# Reading a minibinder interface on a single-stranded DNA-binding protein

The starting design is a 74-residue minibinder that lays two helices and the loop between them across the β-strands of its target, the single-stranded DNA-binding protein from Glycocaulis.

Target sequence: MNRFDITGNLGQNAVIREIGRADGSFTEVAFISIASNVYGGKDRQGQPIYNVSWYDVATFRKDLISFLKKNGKKGAMLQISGEMDSERVQADGKYLTVTRFRVGQTGFMQLLRPGSDDSADERQSSTEQRPAFASDTLDDDLPF

Starting binder sequence: SDEELAELVAAYAISQLAFNVDDPGDYVLSDDAIKSLYQIGYYPLTGEDDADVDERPLEIFRRVAERRGFRILN

In binder helix 1, Phe19 nestles among target Met84, Asp85, Arg100, Phe101 and Arg102, while Leu17 meets target Val29, Phe31 and Phe60. The binder's loop makes backbone hydrogen bonds with target Gly20 and Ala22, and its helix 2 covers target Val15, Phe31 and Asp56.

All structures and binding effects here are computed estimates that only experiments could confirm. Each step mutates the parent sequence, meaning the best design so far. Target residues are labelled as such, and all others belong to the binder.

## Step 1. Positions 19 and 44

With leucine in place of Phe19 and valine in place of Pro44, the design comes out far behind in the prediction. In the parent, Phe19 has a broad footprint and Pro44 rests against target Asp56 and Arg130. The variant cannot be placed reliably on the target. Losing the aromatic ring is a plausible cause, but either mutation could be responsible.

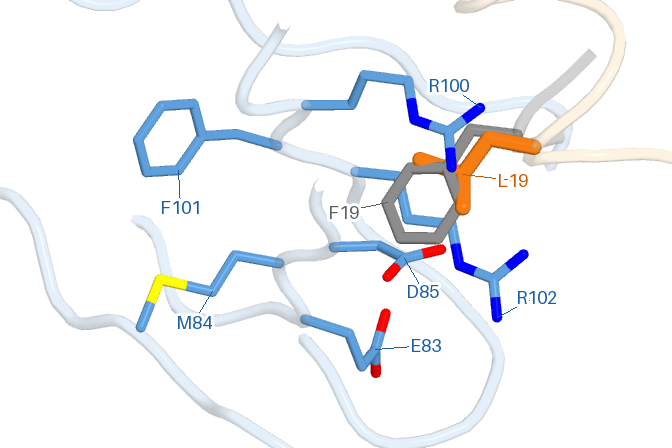
Leucine (orange) in place of Phe19 (gray), with target residues in blue, including Met84, Arg100 and Phe101. The close-ups each come from a single predicted structure, whose polar contacts are dashed; a bond that most other predictions lack is treated as absent in the text.

## Step 2. Position 40

Aspartate in place of Ile40 falls far behind in the prediction. Isoleucine covers target Val15 and Phe31, whereas aspartate forms a salt bridge with target Arg17. The ion pair probably cannot repay the loss of hydrophobic packing and the cost of holding a charge beside a nonpolar patch.

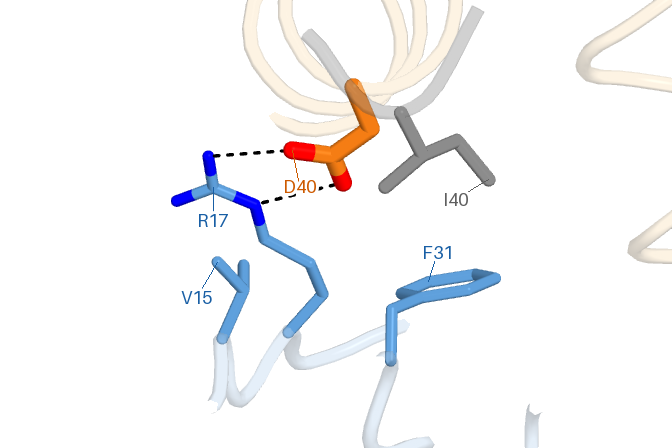
Aspartate in place of Ile40, with target Val15, Arg17 and Phe31.

## Step 3. Positions 19 and 26

Proline in place of Phe19, together with tyrosine in place of Asp26, leaves the design far behind in the prediction. No dependable bound arrangement emerges. In the parent, the backbones of these residues hydrogen-bond to target Arg102 and Ala22, respectively. Proline removes both an aromatic ring and a backbone NH and may distort the helix, although its effect is not isolated.

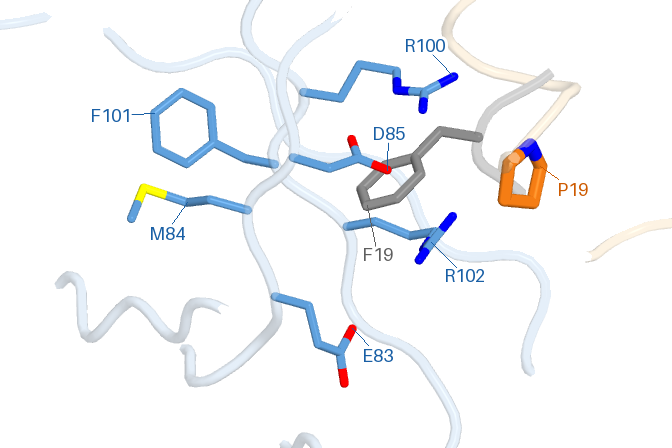
Proline in place of Phe19, with target Met84, Asp85, Arg100, Phe101 and Arg102.

## Step 4. Positions 17 and 40

This step puts asparagine in place of Leu17 and valine in place of Ile40, and comes out far behind in the prediction. Val40 still reaches target Val15 and Phe31, but Asn17 only grazes the hydrophobic surface that leucine covered, and Tyr27 loses target Phe60. A polar amide suits such a surface poorly, making asparagine the likelier cause.

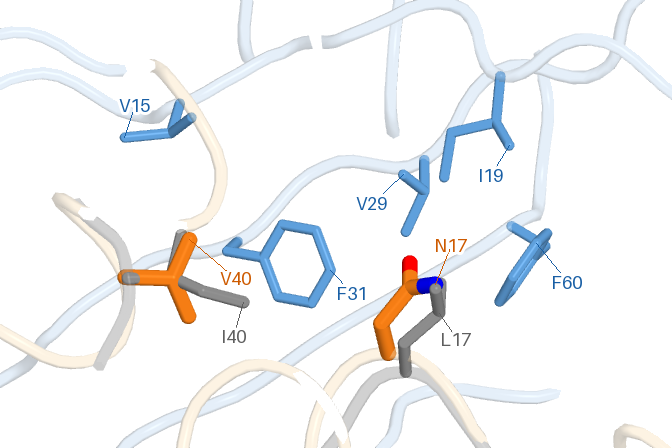
Asparagine in place of Leu17 and valine in place of Ile40, with target Val15, Ile19, Val29, Phe31 and Phe60.

## Step 5. Position 27

Glutamate in place of Tyr27 comes out behind in the prediction. Tyrosine spans target Ile19, Arg21, Thr27 and Phe60. Glutamate keeps target Ile19 and pairs with the charge of target Arg21, but gives up the rest. The broad ring appears to be worth more here than a salt bridge.

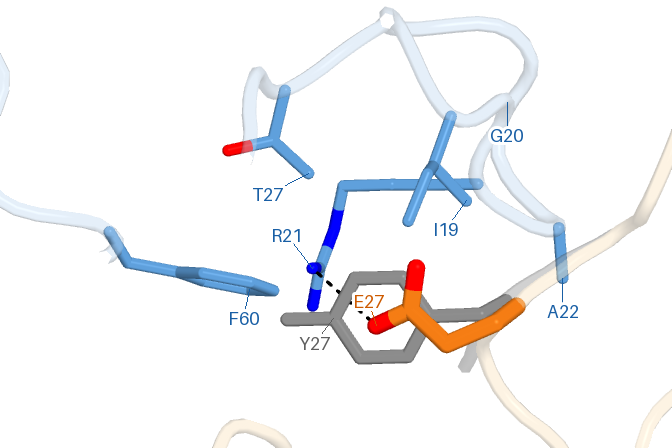
Glutamate in place of Tyr27, with target Ile19, Arg21, Thr27 and Phe60.

## Step 6. Position 28

With proline in place of Val28, the prediction puts the design far behind. Valine shares a backbone hydrogen bond with target Gly20, while the variant has no trustworthy placement. Proline lacks an amide hydrogen and restricts backbone angles, so it probably disrupts this pairing.

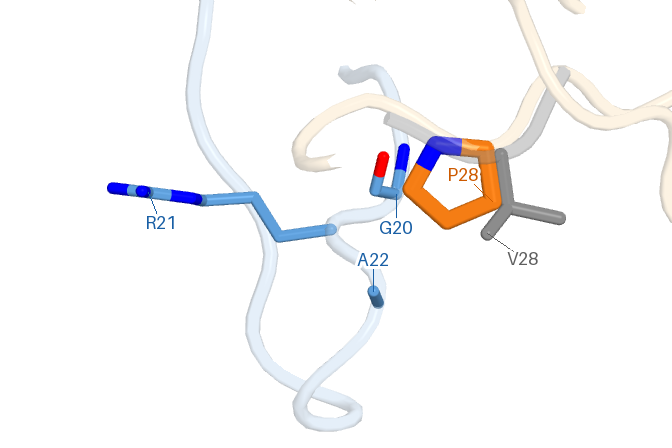
Proline in place of Val28, laid onto the parent's pose beside target Gly20, Arg21 and Ala22.

## Step 7. Position 37

Valine in place of Leu37 ends up behind in the prediction. Leucine reaches target Phe31, but valine makes no lasting contact, and Ile40 also loses target Val15. The shorter, β-branched side chain is less suited to a helix and may alter how helix 2 sits.

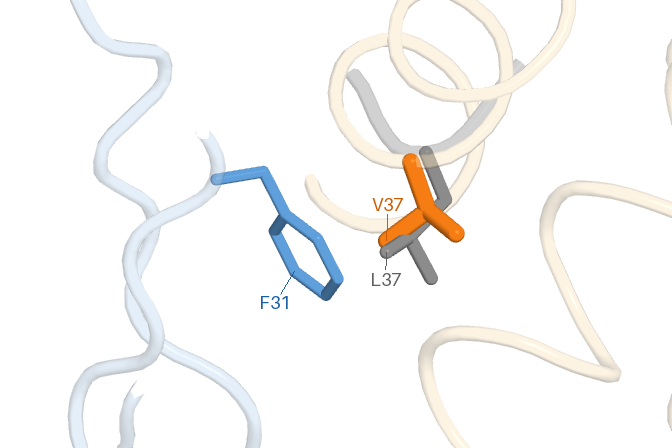
Valine in place of Leu37, with target Phe31.

## Step 8. Positions 17 and 43

Isoleucine in place of Leu17 and lysine in place of Tyr43 come out about level in the prediction. Ile17 retains target Phe31. Lys43 hydrogen-bonds to target Gln12, replacing tyrosine's wider packing and its bond to the backbone of target Gly11. Gains elsewhere, such as Ala11 meeting target Val89, may offset the losses. The starting design remains the parent sequence.

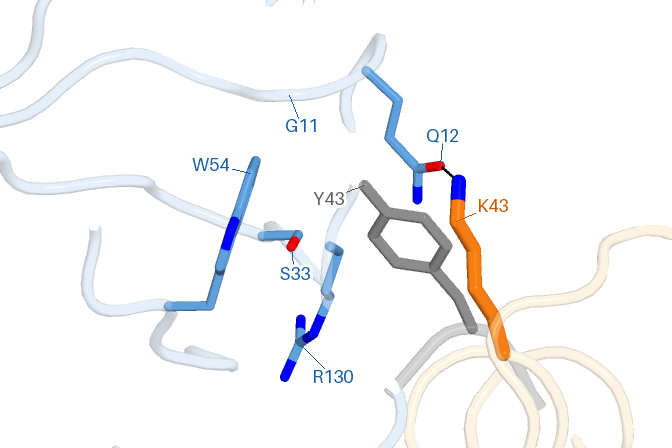
Lysine in place of Tyr43, with target Gly11, Gln12, Ser33 and Arg130.

## Step 9. Position 36

Glycine in place of Ser36 comes out ahead in the prediction. Serine lies against target Arg17, whereas glycine only skims target Val15 and Arg17, and Leu37 loses its contact with target Phe31. These contacts do not explain the gain. Gly36 is carried forward in the parent sequence.

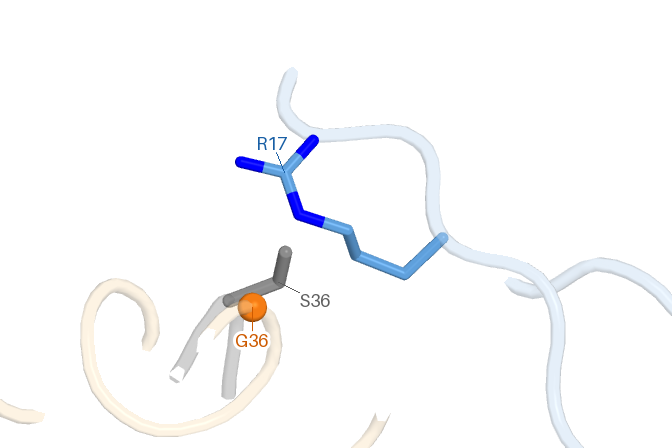
Glycine in place of Ser36, with target Arg17.

## Step 10. Positions 29 and 44

With phenylalanine in place of Leu29 and tryptophan in place of Pro44, the design moves ahead in the prediction. Phe29 rests on target Ile19, as leucine did. Trp44 gives up target Arg130 but reaches target Phe31 and adds a hydrogen bond to its contact with target Asp56. Elsewhere, Gln16 engages target Thr99 and Arg100.

An indole offers both a nonpolar face and an NH donor, which plausibly suits a site where an aromatic ring adjoins a carboxylate. Neither mutation is tested alone, however, so the credit belongs to the pair. Both join Gly36 in the parent sequence.

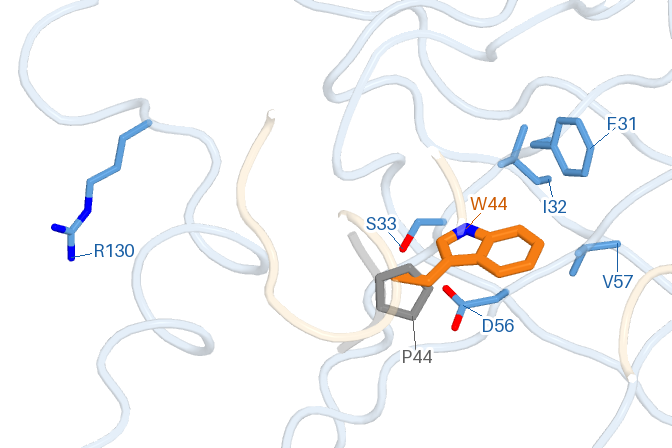
Tryptophan in place of Pro44, with target Phe31, Ser33, Asp56 and Arg130.

## Step 11. Positions 15 and 19

Tyrosine in place of both Ser15 and Phe19 comes out behind in the prediction. Tyr15 lies against target Glu87 and Val89 but lacks serine's hydrogen bond to that glutamate. Tyr19 keeps most of phenylalanine's contacts, losing target Glu83. The missing bond or the added bulk at either site could account for the setback.

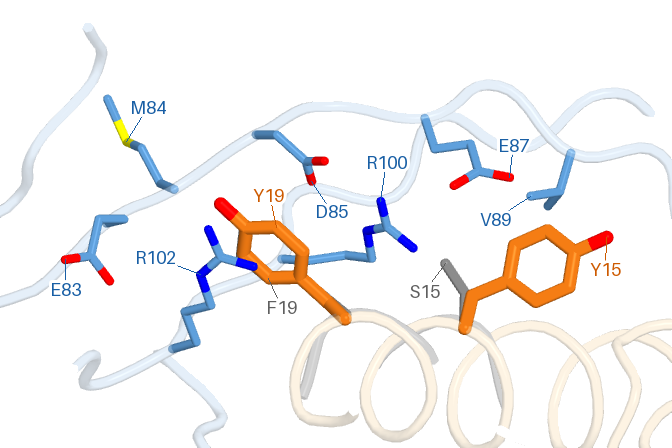
Tyrosine in place of Ser15 and Phe19, with target Met84, Glu87, Val89, Arg100 and Arg102.

## Step 12. Position 25

Serine in place of Gly25 leaves the prediction essentially unchanged. Both residues merely brush target Ala22, suggesting that this position contributes little directly. The parent sequence keeps glycine.

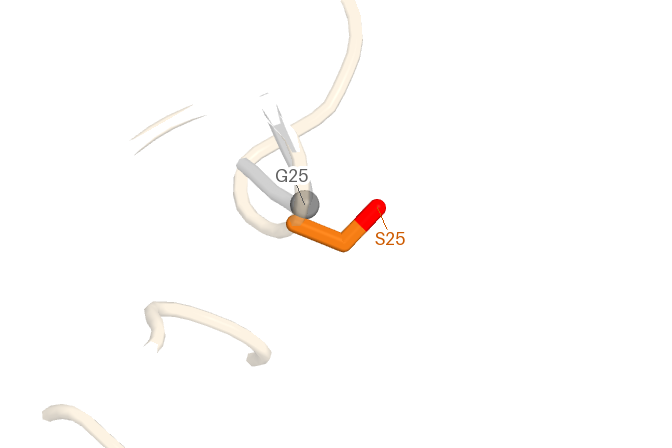
Serine in place of Gly25, with no target residue near enough to be drawn.

## Step 13. Position 7

With lysine in place of Glu7, the design finishes about even in the prediction. Both side chains touch target Asp92, and lysine adds a salt bridge to it. Competition from water and the cost of ordering a flexible side chain may cancel the benefit. The mutation is not kept.

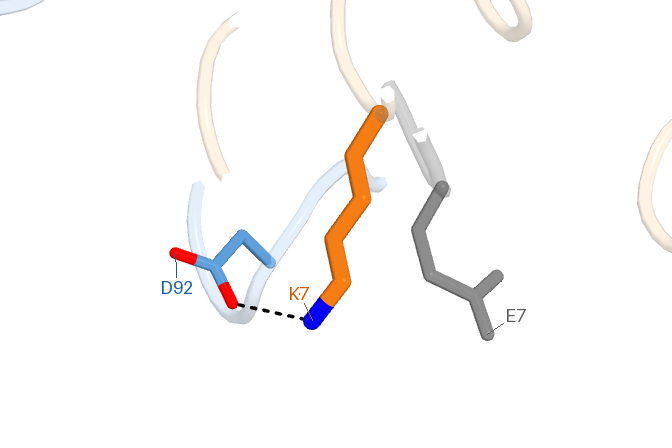
Lysine in place of Glu7, with target Asp92.

## Step 14. Positions 28 and 71

Isoleucine in place of Val28 and methionine in place of Arg71 come out roughly level in the prediction. Ile28 preserves the backbone bond to target Gly20 and adds contact with target Arg21 and Ala22. Position 71 goes from grazing target Ala22 to having no stable partner. Alongside step 6, this suggests that position 28 matters mainly for its backbone. Neither mutation is retained.

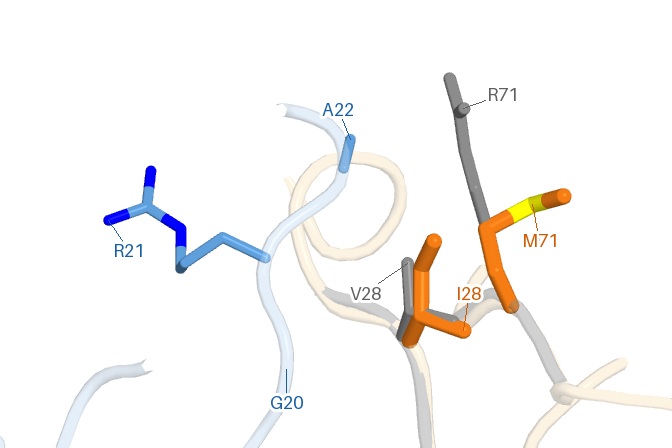
Isoleucine in place of Val28 and methionine in place of Arg71, with target Gly20, Arg21 and Ala22.

## Step 15. Positions 11 and 36

Leucine in place of Ala11, with alanine in place of Gly36, gives a near tie in the prediction. Both sites go from glancing contact to real packing, Leu11 against target Val89 and Ala91, and Ala36 against target Arg17. Meanwhile Glu4 and Glu7 stop packing against target Asp92, so gains and losses may balance. The parent sequence stands.

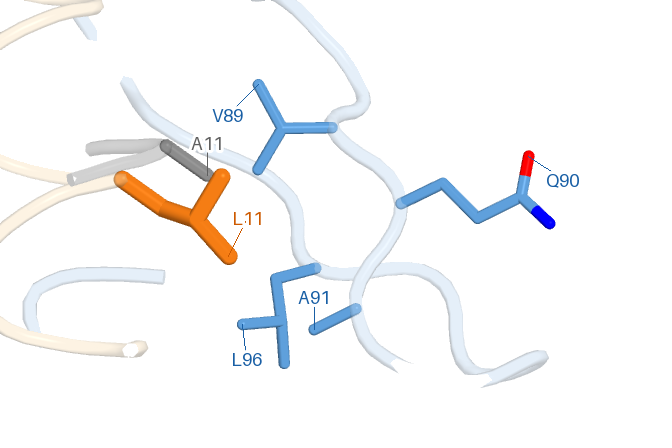
Leucine in place of Ala11, with target Val89, Gln90, Ala91 and Leu96.

## Step 16. Positions 12 and 20

Lysine in place of Tyr12 and alanine in place of Asn20 put the design behind in the prediction. Lys12 forms a salt bridge with target Asp56 but loses the ring's contact with target Leu96 and Val98. Ala20 keeps only target Phe60, forfeiting target Ala58, Arg102 and a hydrogen bond to the backbone of target Phe101. Either set of losses could explain the result.

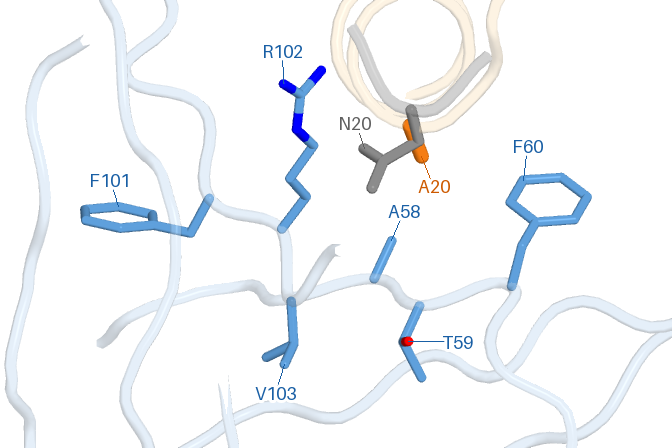
Alanine in place of Asn20, with target Ala58, Phe60, Phe101 and Arg102.

## Step 17. Positions 15 and 36

With isoleucine in place of Ser15 and leucine in place of Gly36, the design comes out behind in the prediction. Ile15 packs more widely than serine but cannot make its hydrogen bond to target Glu87. Leu36 leans on target Arg17, which glycine hardly reaches. The lost bond echoes step 11, though bulk at position 36 may also be costly.

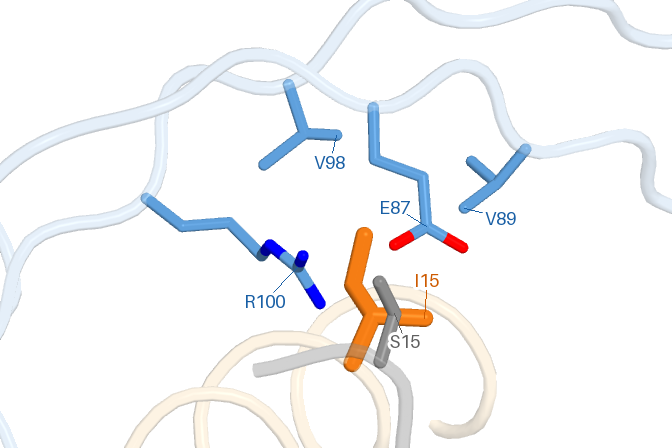
Isoleucine in place of Ser15, with target Glu87, Val89, Val98 and Arg100.

## The resulting design

The best design overall comes from step 10. It carries glycine in place of Ser36, phenylalanine in place of Leu29 and tryptophan in place of Pro44, and comes out ahead of the start in the prediction, with a confidently modelled interface.

Final binder sequence: SDEELAELVAAYAISQLAFNVDDPGDYVFSDDAIKGLYQIGYYWLTGEDDADVDERPLEIFRRVAERRGFRILN

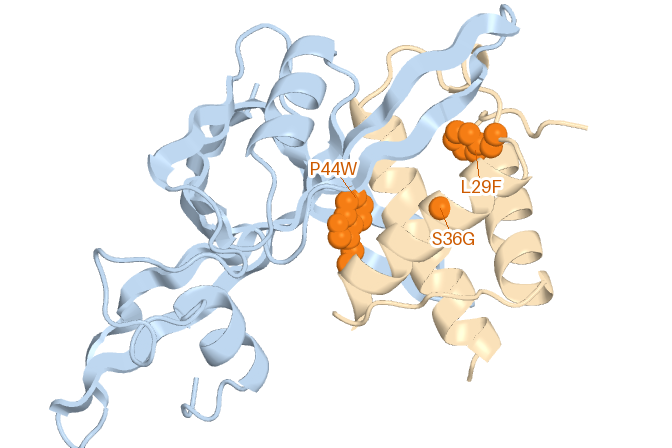
The whole final complex, with the target pale blue, the binder pale orange and the side chains that differ from the start as orange spheres.

## What this target wants from a binder

The predictions favor hydrophobic cover for target Val15, Ile19, Phe31 and Phe60, supplied by Leu17, Tyr27, Leu37 and Ile40. Single mutations support an aromatic ring at position 27, leucine's reach at 37 and a nonpolar side chain at 40. Glycine is preferred to serine at 36, and the aromatic residues Phe29 and Trp44 are favored as a pair.

Along helix 1, where the evidence comes from combined mutations, the predictions favor keeping Phe19 against target Met84 and Phe101. They also favor side chains that can hydrogen-bond: Tyr12 to target Asp56, Ser15 to target Glu87 and Asn20 to the backbone of target Phe101.

They argue against proline at position 28, where the backbone pairs with target Gly20, and more tentatively against losing the ring at 19, a polar residue at 17, or bulk at 15 and 36. Above all, they favor preserving nonpolar and aromatic packing over trading it for a salt bridge.